The target was an archaeal transcriptional regulator of the ArsR family, or possibly one domain of it. Its binding site was formed mainly by helices and loops bearing aromatic and acidic side chains, and the binder was a nanobody.

Target sequence: MATTFLEVVGDAPIFRVLDFLTVNEDFDYSMTDIAKFSEIGYSTLKLFWPTLEKENIVVIVRTVGKAKMYRLNDKNLVVKKFKEFYWTLTKNRIHIEKVKKSGFGISKGLASFAKKDKFKG

Starting nanobody: DVQLVESGGGLVQAGGSLRLSCAASGFTVSSYFMYWGRQAPGKGREWVSGITGRSGRIAYASSVKGRFTISRDNAKNTLYLQMNNLKPEDTALYYCARGPGPGEGRDYWGQGTQVTVSS

The predicted pose of the binder on its target:
Amino acid sequence: MATTFLEVVGDAPIFRVLDFLTVNEDFDYSMTDIAKFSEIGYSTLKLFWPTLEKENIVVIVRTVGKAKMYRLNDKNLVVKKFKEFYWTLTKNRIHIEKVKKSGFGISKGLASFAKKDKFKG
Amino acid sequence: DVQLVESGGGLVQAGGSLRLSCAASGFTVSSYFMYWGRQAPGKGREWVSGITGRSGRIAYASSVKGRFTISRDNAKNTLYLQMNNLKPEDTALYYCARGPGPGEGRDYWGQGTQVTVSS
């Protein structure tokens, strides 16, 4: 599944994980499930997971049996700025496409804020 | 116990409109990441649009933005996709999906509803 985020930053394993955790923000998941839902190998996840933990990007919120359950650490400023980037990129991608349909094309990502009324929560 | 049932598909001429519905049971739609996907014949699955649970943030694939609108009705526990200005390349089986809850180990998918756009 190719979200706007992955289309822009590239479809690499760590970005698949961040994409999954960003849109599934309401819950926590084991590393096994995170790898599964991100469509990457568990061994691949283990390559970068320790860095995400060390930098407090992910946090354990509970334990179920022996499984540690993780979420993005919303208290970490880096995570807050990443989520702002993620959703701003998605919103800008919508605005950029509308500009191209009207006959004006610019680089993907950060180009236009002229039509902000399409993104609603 | 989780069930997703899509409806509202059909045959429509290019430029026309359809509104898809996804009736959910066994969970509350506003508590999960909910999304629409589609699969055209001979192609892989394509993400179309999603709405996050508590934050209600909405995203669209570039191929449908400005034409499709995702929404939900929490009182009816139903997800919608309003599709306007339909094009032949929108022809696909459309399915709604729910992101996984804690400990579930999978997404949940409906059976889908066929949308066919004639030129």

At the outset, CDR1 lay against target Val23 and Phe27, CDR2 reached Glu25, Asp26 and Trp87, and CDR3 met Phe20, Phe27, Tyr29 and Phe37. All structures and changes in binding came from computation, not experiment. Each candidate was made from, and compared with, the best design so far, called the template. Numbering is sequential along each chain and follows no antibody scheme.

## Candidate 1: A59E/G105L

The modelled interaction became much weaker with A59E/G105L. In the template, Ala59 grazed target Trp87 and Thr90, and Gly105 made a backbone hydrogen bond to target Lys36. The candidate could not be placed reliably. A charge beside the indole or added bulk in CDR3 may have been responsible.

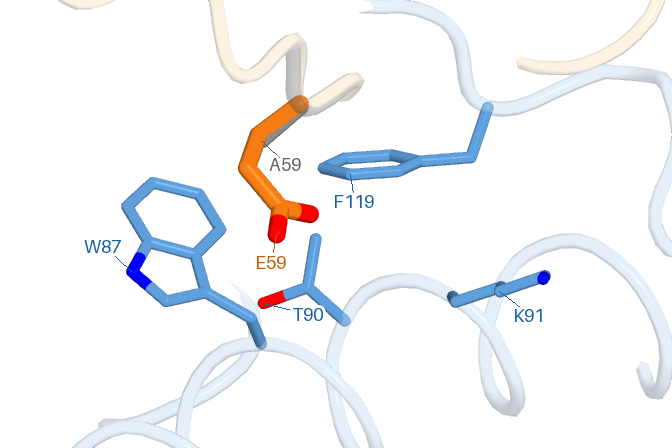
A59E overlaid on the template pose near target Trp87 and Thr90, with the old side chain gray, the new one orange and target residues blue. Dashes in these pictures mark polar contacts in a single prediction; the description keeps to bonds found in a majority of the models.

## Candidate 2: R57G

R57G was predicted to destabilize the complex severely. Arg57 in CDR2 had rested against target Trp87, and no dependable binding mode emerged without it. Glycine offers an aromatic ring no side chain to lean on and also loosens the backbone, so either effect could have contributed.

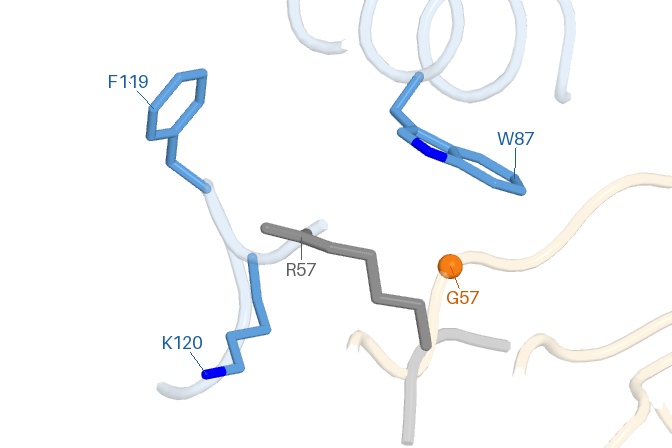
R57G beside target Trp87, Phe119 and Lys120.

## Candidate 3: F33I/Y35F

Two CDR1 substitutions, F33I/Y35F, greatly weakened the modelled interaction. Binder Phe33 had covered target Val23, whereas Tyr35 had no consistent partner on the target. The new arrangement was uncertain; branched isoleucine may have fitted the valine less well than a flat ring, although loss of the Tyr35 hydroxyl could also have mattered.

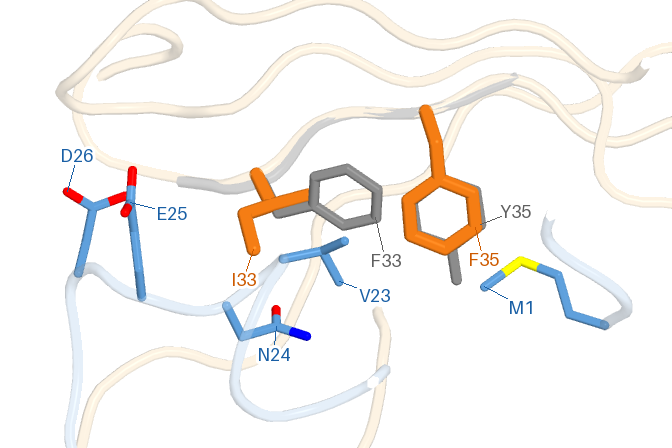
F33I/Y35F overlaid on the template pose near target Met1, Val23 and Asn24.

## Candidate 4: R106F

A large predicted destabilization followed R106F. Arg106 in CDR3 had only brushed target Phe37, and although phenylalanine could in principle pair with that ring, no credible complex was obtained. So marginal a contact did not explain the size of the loss.

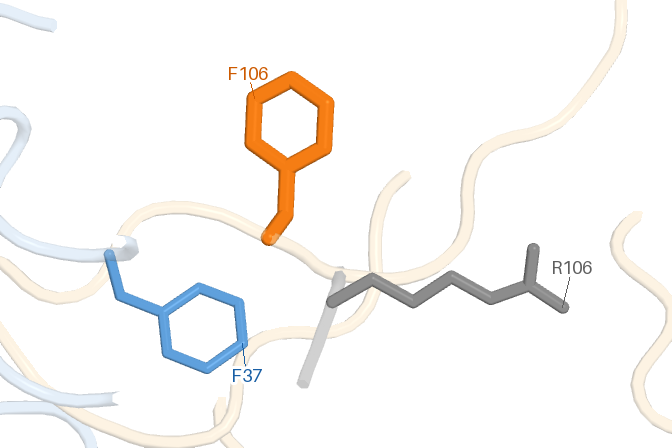
R106F next to target Phe37.

## Candidate 5: F33L/T52L

With F33L/T52L, the modelled interaction was far weaker. Binder Phe33 and Thr52 had both contacted target Val23, with the threonine also touching Trp87. The leucines offered hydrophobic surface, yet the nanobody found no clear position, suggesting that shape mattered at one or both sites.

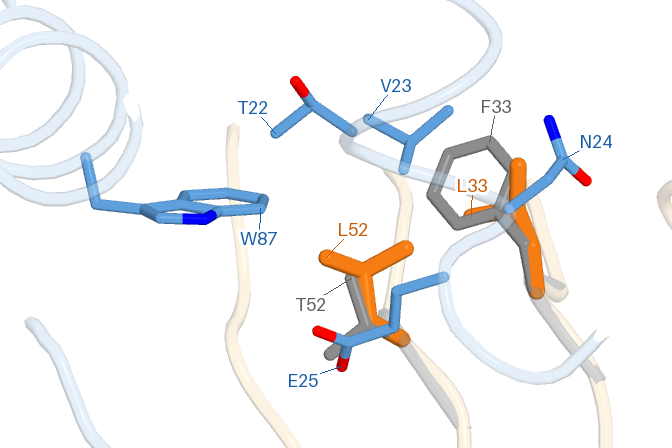
F33L/T52L superimposed on the template pose beside target Val23 and Trp87.

## Candidate 6: Y32F/R57Q

Y32F/R57Q was predicted to stabilize the complex, and this candidate became the template. Binder Phe32 lay against target Phe27 as the tyrosine had, and Gln57 preserved the packing against target Trp87. The nanobody shifted, gaining backbone hydrogen bonds from Arg54 and Ser55 to target Glu25 and from framework Tyr60 to target Thr4. These bonds may account for the gain, which could not be assigned to either substitution alone.

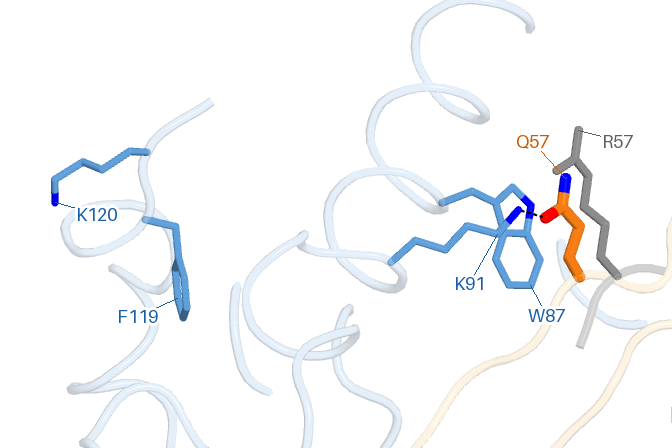
R57Q near target Trp87, Lys91, Phe119 and Lys120.

## Candidate 7: F32Y/D107I

The modelled interaction grew stronger with F32Y/D107I, and both substitutions were carried forward. The restored Tyr32 still met target Phe27. In CDR3, Asp107 had scarcely reached target Phe37, whereas Ile107 packed against it. Replacing a carboxylate with hydrocarbon beside that ring plausibly helped, though it was not tested separately. The gain came despite the loss of a salt bridge between binder Arg54 and target Asp74.

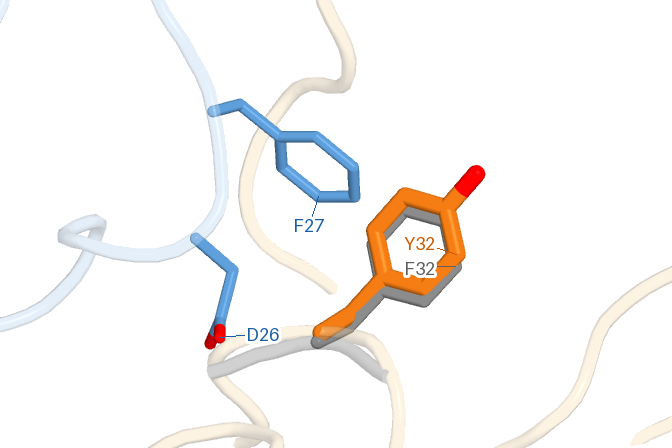
F32Y beside target Asp26 and Phe27.

## Candidate 8: G105S

G105S left predicted stability essentially unchanged, and the template was retained. Serine kept the hydrogen bond to target Lys36, as might be expected of a backbone contact, but its hydroxyl gained no evident partner. Elsewhere, a backbone hydrogen bond between binder Gly53 and target Asp26 disappeared.

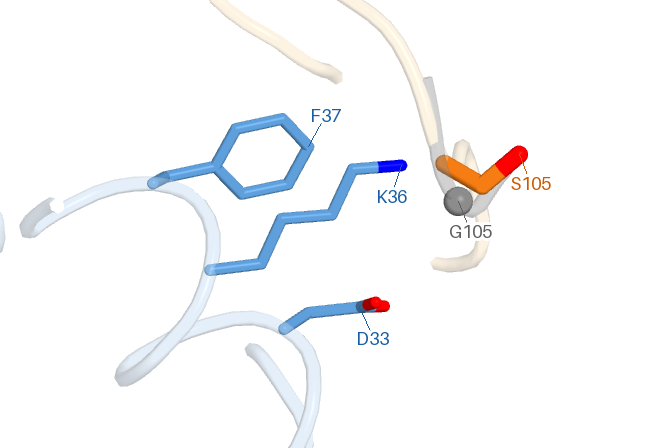
G105S near target Asp33, Lys36 and Phe37.

## Candidate 9: I58T/P100M

I58T/P100M made the modelled interaction much weaker. Binder Ile58 had only skirted target Trp87 and Thr90, but Pro100 had nestled among target Phe20, Tyr29 and Phe37, with a backbone hydrogen bond to Tyr29. No trustworthy placement resulted. Exchanging a compact, rigid ring for flexible methionine seemed the likelier cause, although the pair was not separated.

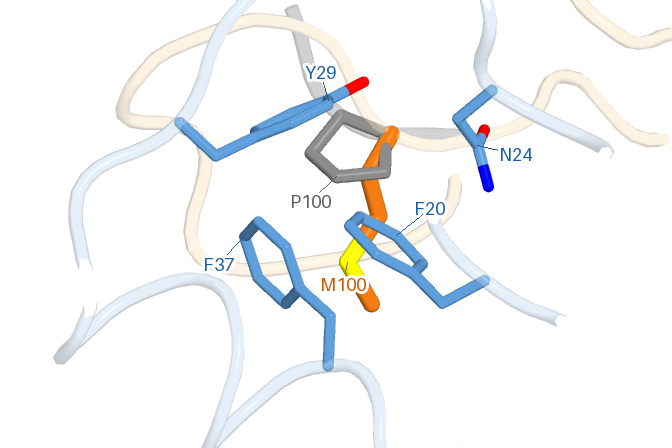
P100M among target Phe20, Asn24, Tyr29 and Phe37.

## Candidate 10: S31F/P102Y

The complex was predicted to be far less stable with S31F/P102Y. Binder Ser31 had lightly touched target Asp26 and Phe27, and Pro102 had rested on Phe27. The candidate's contacts could not be established. Two large rings may have crowded this target loop, or CDR3 may have needed the proline to hold its shape.

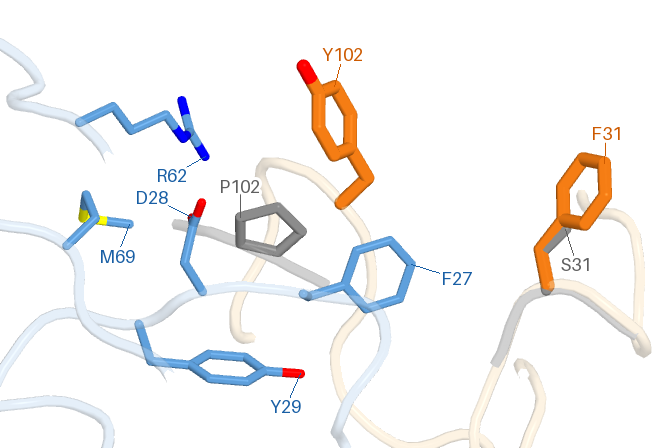
S31F/P102Y overlaid on the template pose near target Phe27, Asp28, Tyr29, Arg62 and Met69.

## Candidate 11: S55K

S55K strengthened the modelled interaction and entered the template. Ser55 in CDR2 had formed a hydrogen bond with target Glu25; lysine instead lay along that glutamate and formed a salt bridge with it. Its length and positive charge probably suited this acidic edge of the site. Nearby, binder Gln57 exchanged a hydrogen bond to target Lys91 for one to Trp87.

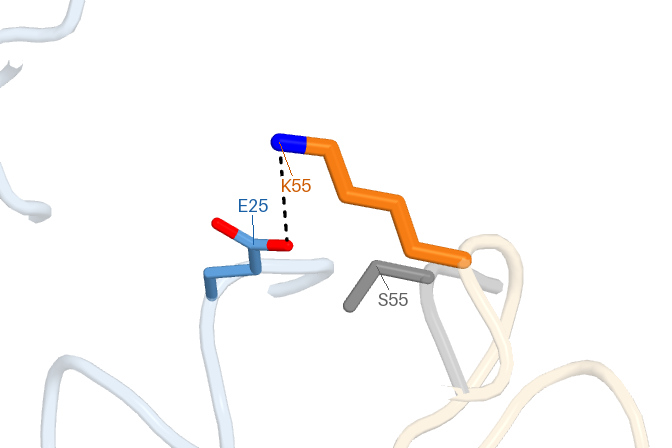
S55K next to target Glu25.

## Candidate 12: T52V/I107T

Predicted stability fell sharply with T52V/I107T. Binder Thr52 had contacted target Val23 and Trp87, and Ile107 had covered target Phe37, but the candidate had no well-defined binding mode. Both substitutions preserved side-chain branching while altering polarity, so the cost may have come from removing a hydroxyl at position 52, adding one at 107, or both.

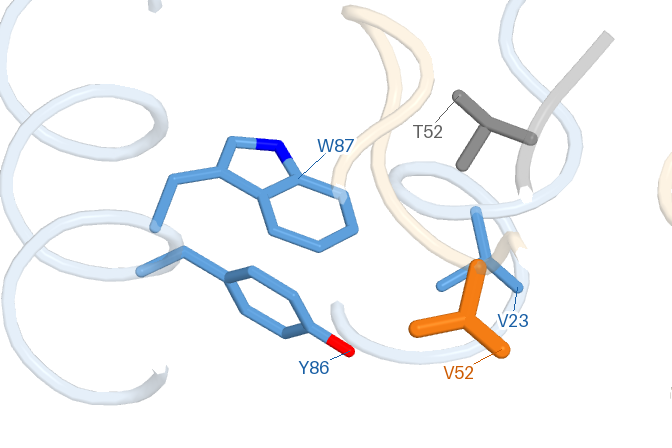
T52V superimposed on the template pose beside target Val23, Tyr86 and Trp87.

## Candidate 13: F33Y/G53K

F33Y/G53K gave a far weaker modelled interaction. Binder Phe33 had packed against target Val23, while Gly53 lay just within reach of target Asp26. Despite offering a positive charge to the acidic loop, the candidate lacked a convincing orientation. There may have been too little room for the tyrosine hydroxyl or the lysine side chain.

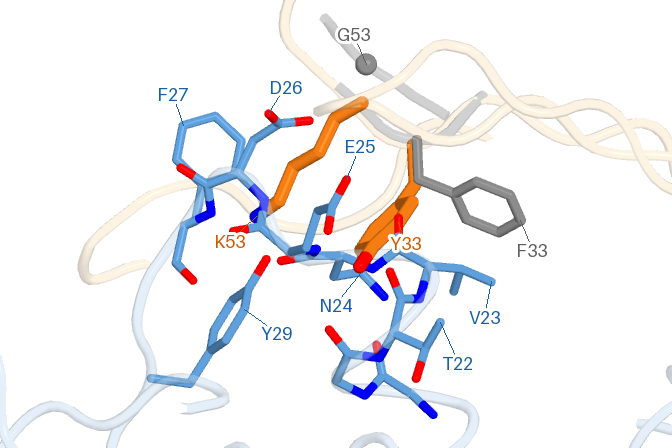
F33Y/G53K overlaid on the template pose near target Val23, Glu25 and Asp26.

## Candidate 14: T52L/G53R

T52L/G53R was predicted to destabilize the complex greatly. It enlarged adjacent CDR2 residues that had faced target Val23, Trp87 and Asp26, and no reliable fit was found. As with the preceding candidate, crowding or the loss of glycine's backbone freedom may have outweighed any attraction to the aspartate, though leucine alone could have been responsible.

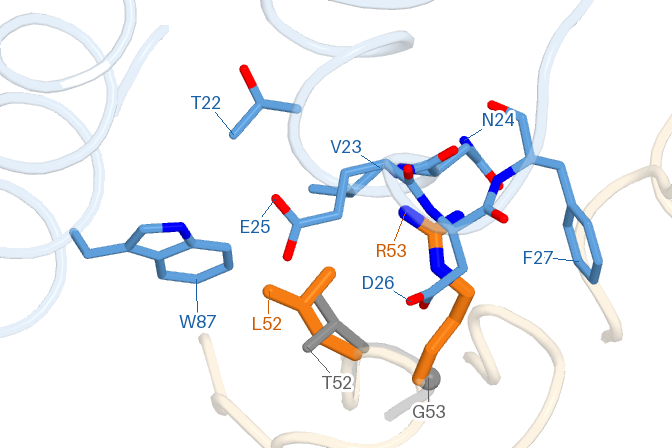
T52L/G53R laid onto the template pose near target Val23, Asp26 and Trp87.

## Candidate 15: T52N/I58G

The modelled interaction weakened drastically with T52N/I58G. Binder Thr52 had sat against target Val23 and Trp87, with Ile58 at the fringe of the interface; the new contacts were unresolved. Asparagine is polar but lacks threonine's methyl group, which may have impaired packing, while glycine could have loosened CDR2.

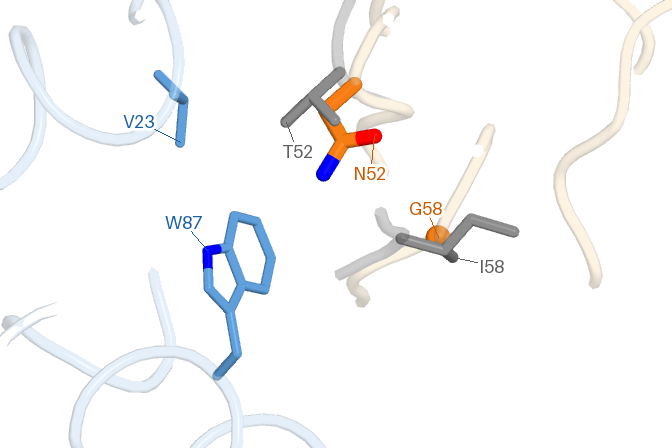
T52N/I58G superimposed on the template pose beside target Val23 and Trp87.

## Candidate 16: Q57Y

Q57Y made little difference to predicted stability and was not carried forward. Tyrosine still packed against target Trp87 but lacked glutamine's hydrogen bond to it, and the backbone hydrogen bond between binder Tyr60 and target Thr4 was also lost. The broader aromatic surface may have offset these losses.

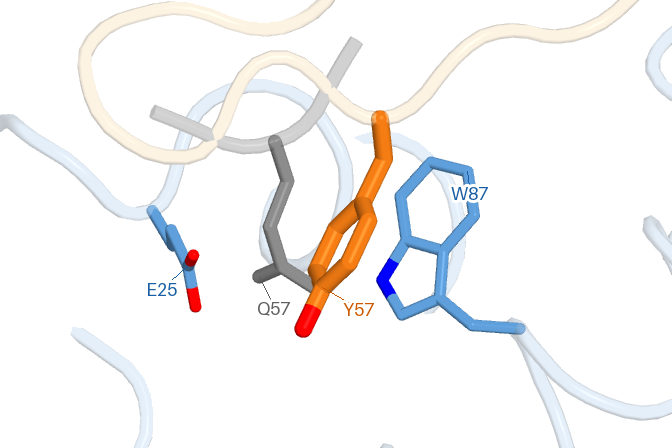
Q57Y near target Glu25 and Trp87.

## The resulting design and the target's preferences

Candidate 11 was the best overall. It differed from the start by S55K/R57Q/D107I, its modelled interaction was much stronger, and its interface was predicted with confidence.

Final nanobody: DVQLVESGGGLVQAGGSLRLSCAASGFTVSSYFMYWGRQAPGKGREWVSGITGRKGQIAYASSVKGRFTISRDNAKNTLYLQMNNLKPEDTALYYCARGPGPGEGRIYWGQGTQVTVSS

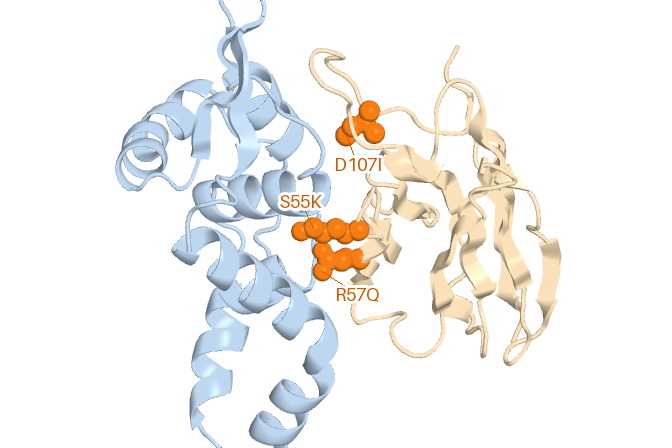
The whole final complex, with the target pale blue, the binder pale orange and the side chains of S55K/R57Q/D107I as orange spheres.

The predictions favored nonpolar packing against the target's hydrophobic residues: Pro100 among Phe20, Tyr29 and Phe37, Ile107 on Phe37, Pro102 and an aromatic residue 32 on Phe27, and Phe33 on Val23. At the acidic loop they favored long, basic side chains, with binder Arg54 and Lys55 pairing with target Asp26 and Glu25. Position 57 appeared to need a side chain able to lie against target Trp87, with glutamine and tyrosine performing similarly. Glycine and serine both served at position 105, and framework Trp47, Tyr60 and Ser62 engaged the target's amino-terminal segment.

The predictions disfavored glycine at binder position 57 and phenylalanine at 106. Every candidate that replaced Phe33, Thr52, Gly53, Ile58, Pro100 or Pro102 also fared much worse, as did A59E/G105L. These results all came from paired substitutions, so no single residue was shown to be essential, but they favored keeping the CDR3 prolines, Phe33 and the small residues at 52 and 53, and avoiding extra bulk there.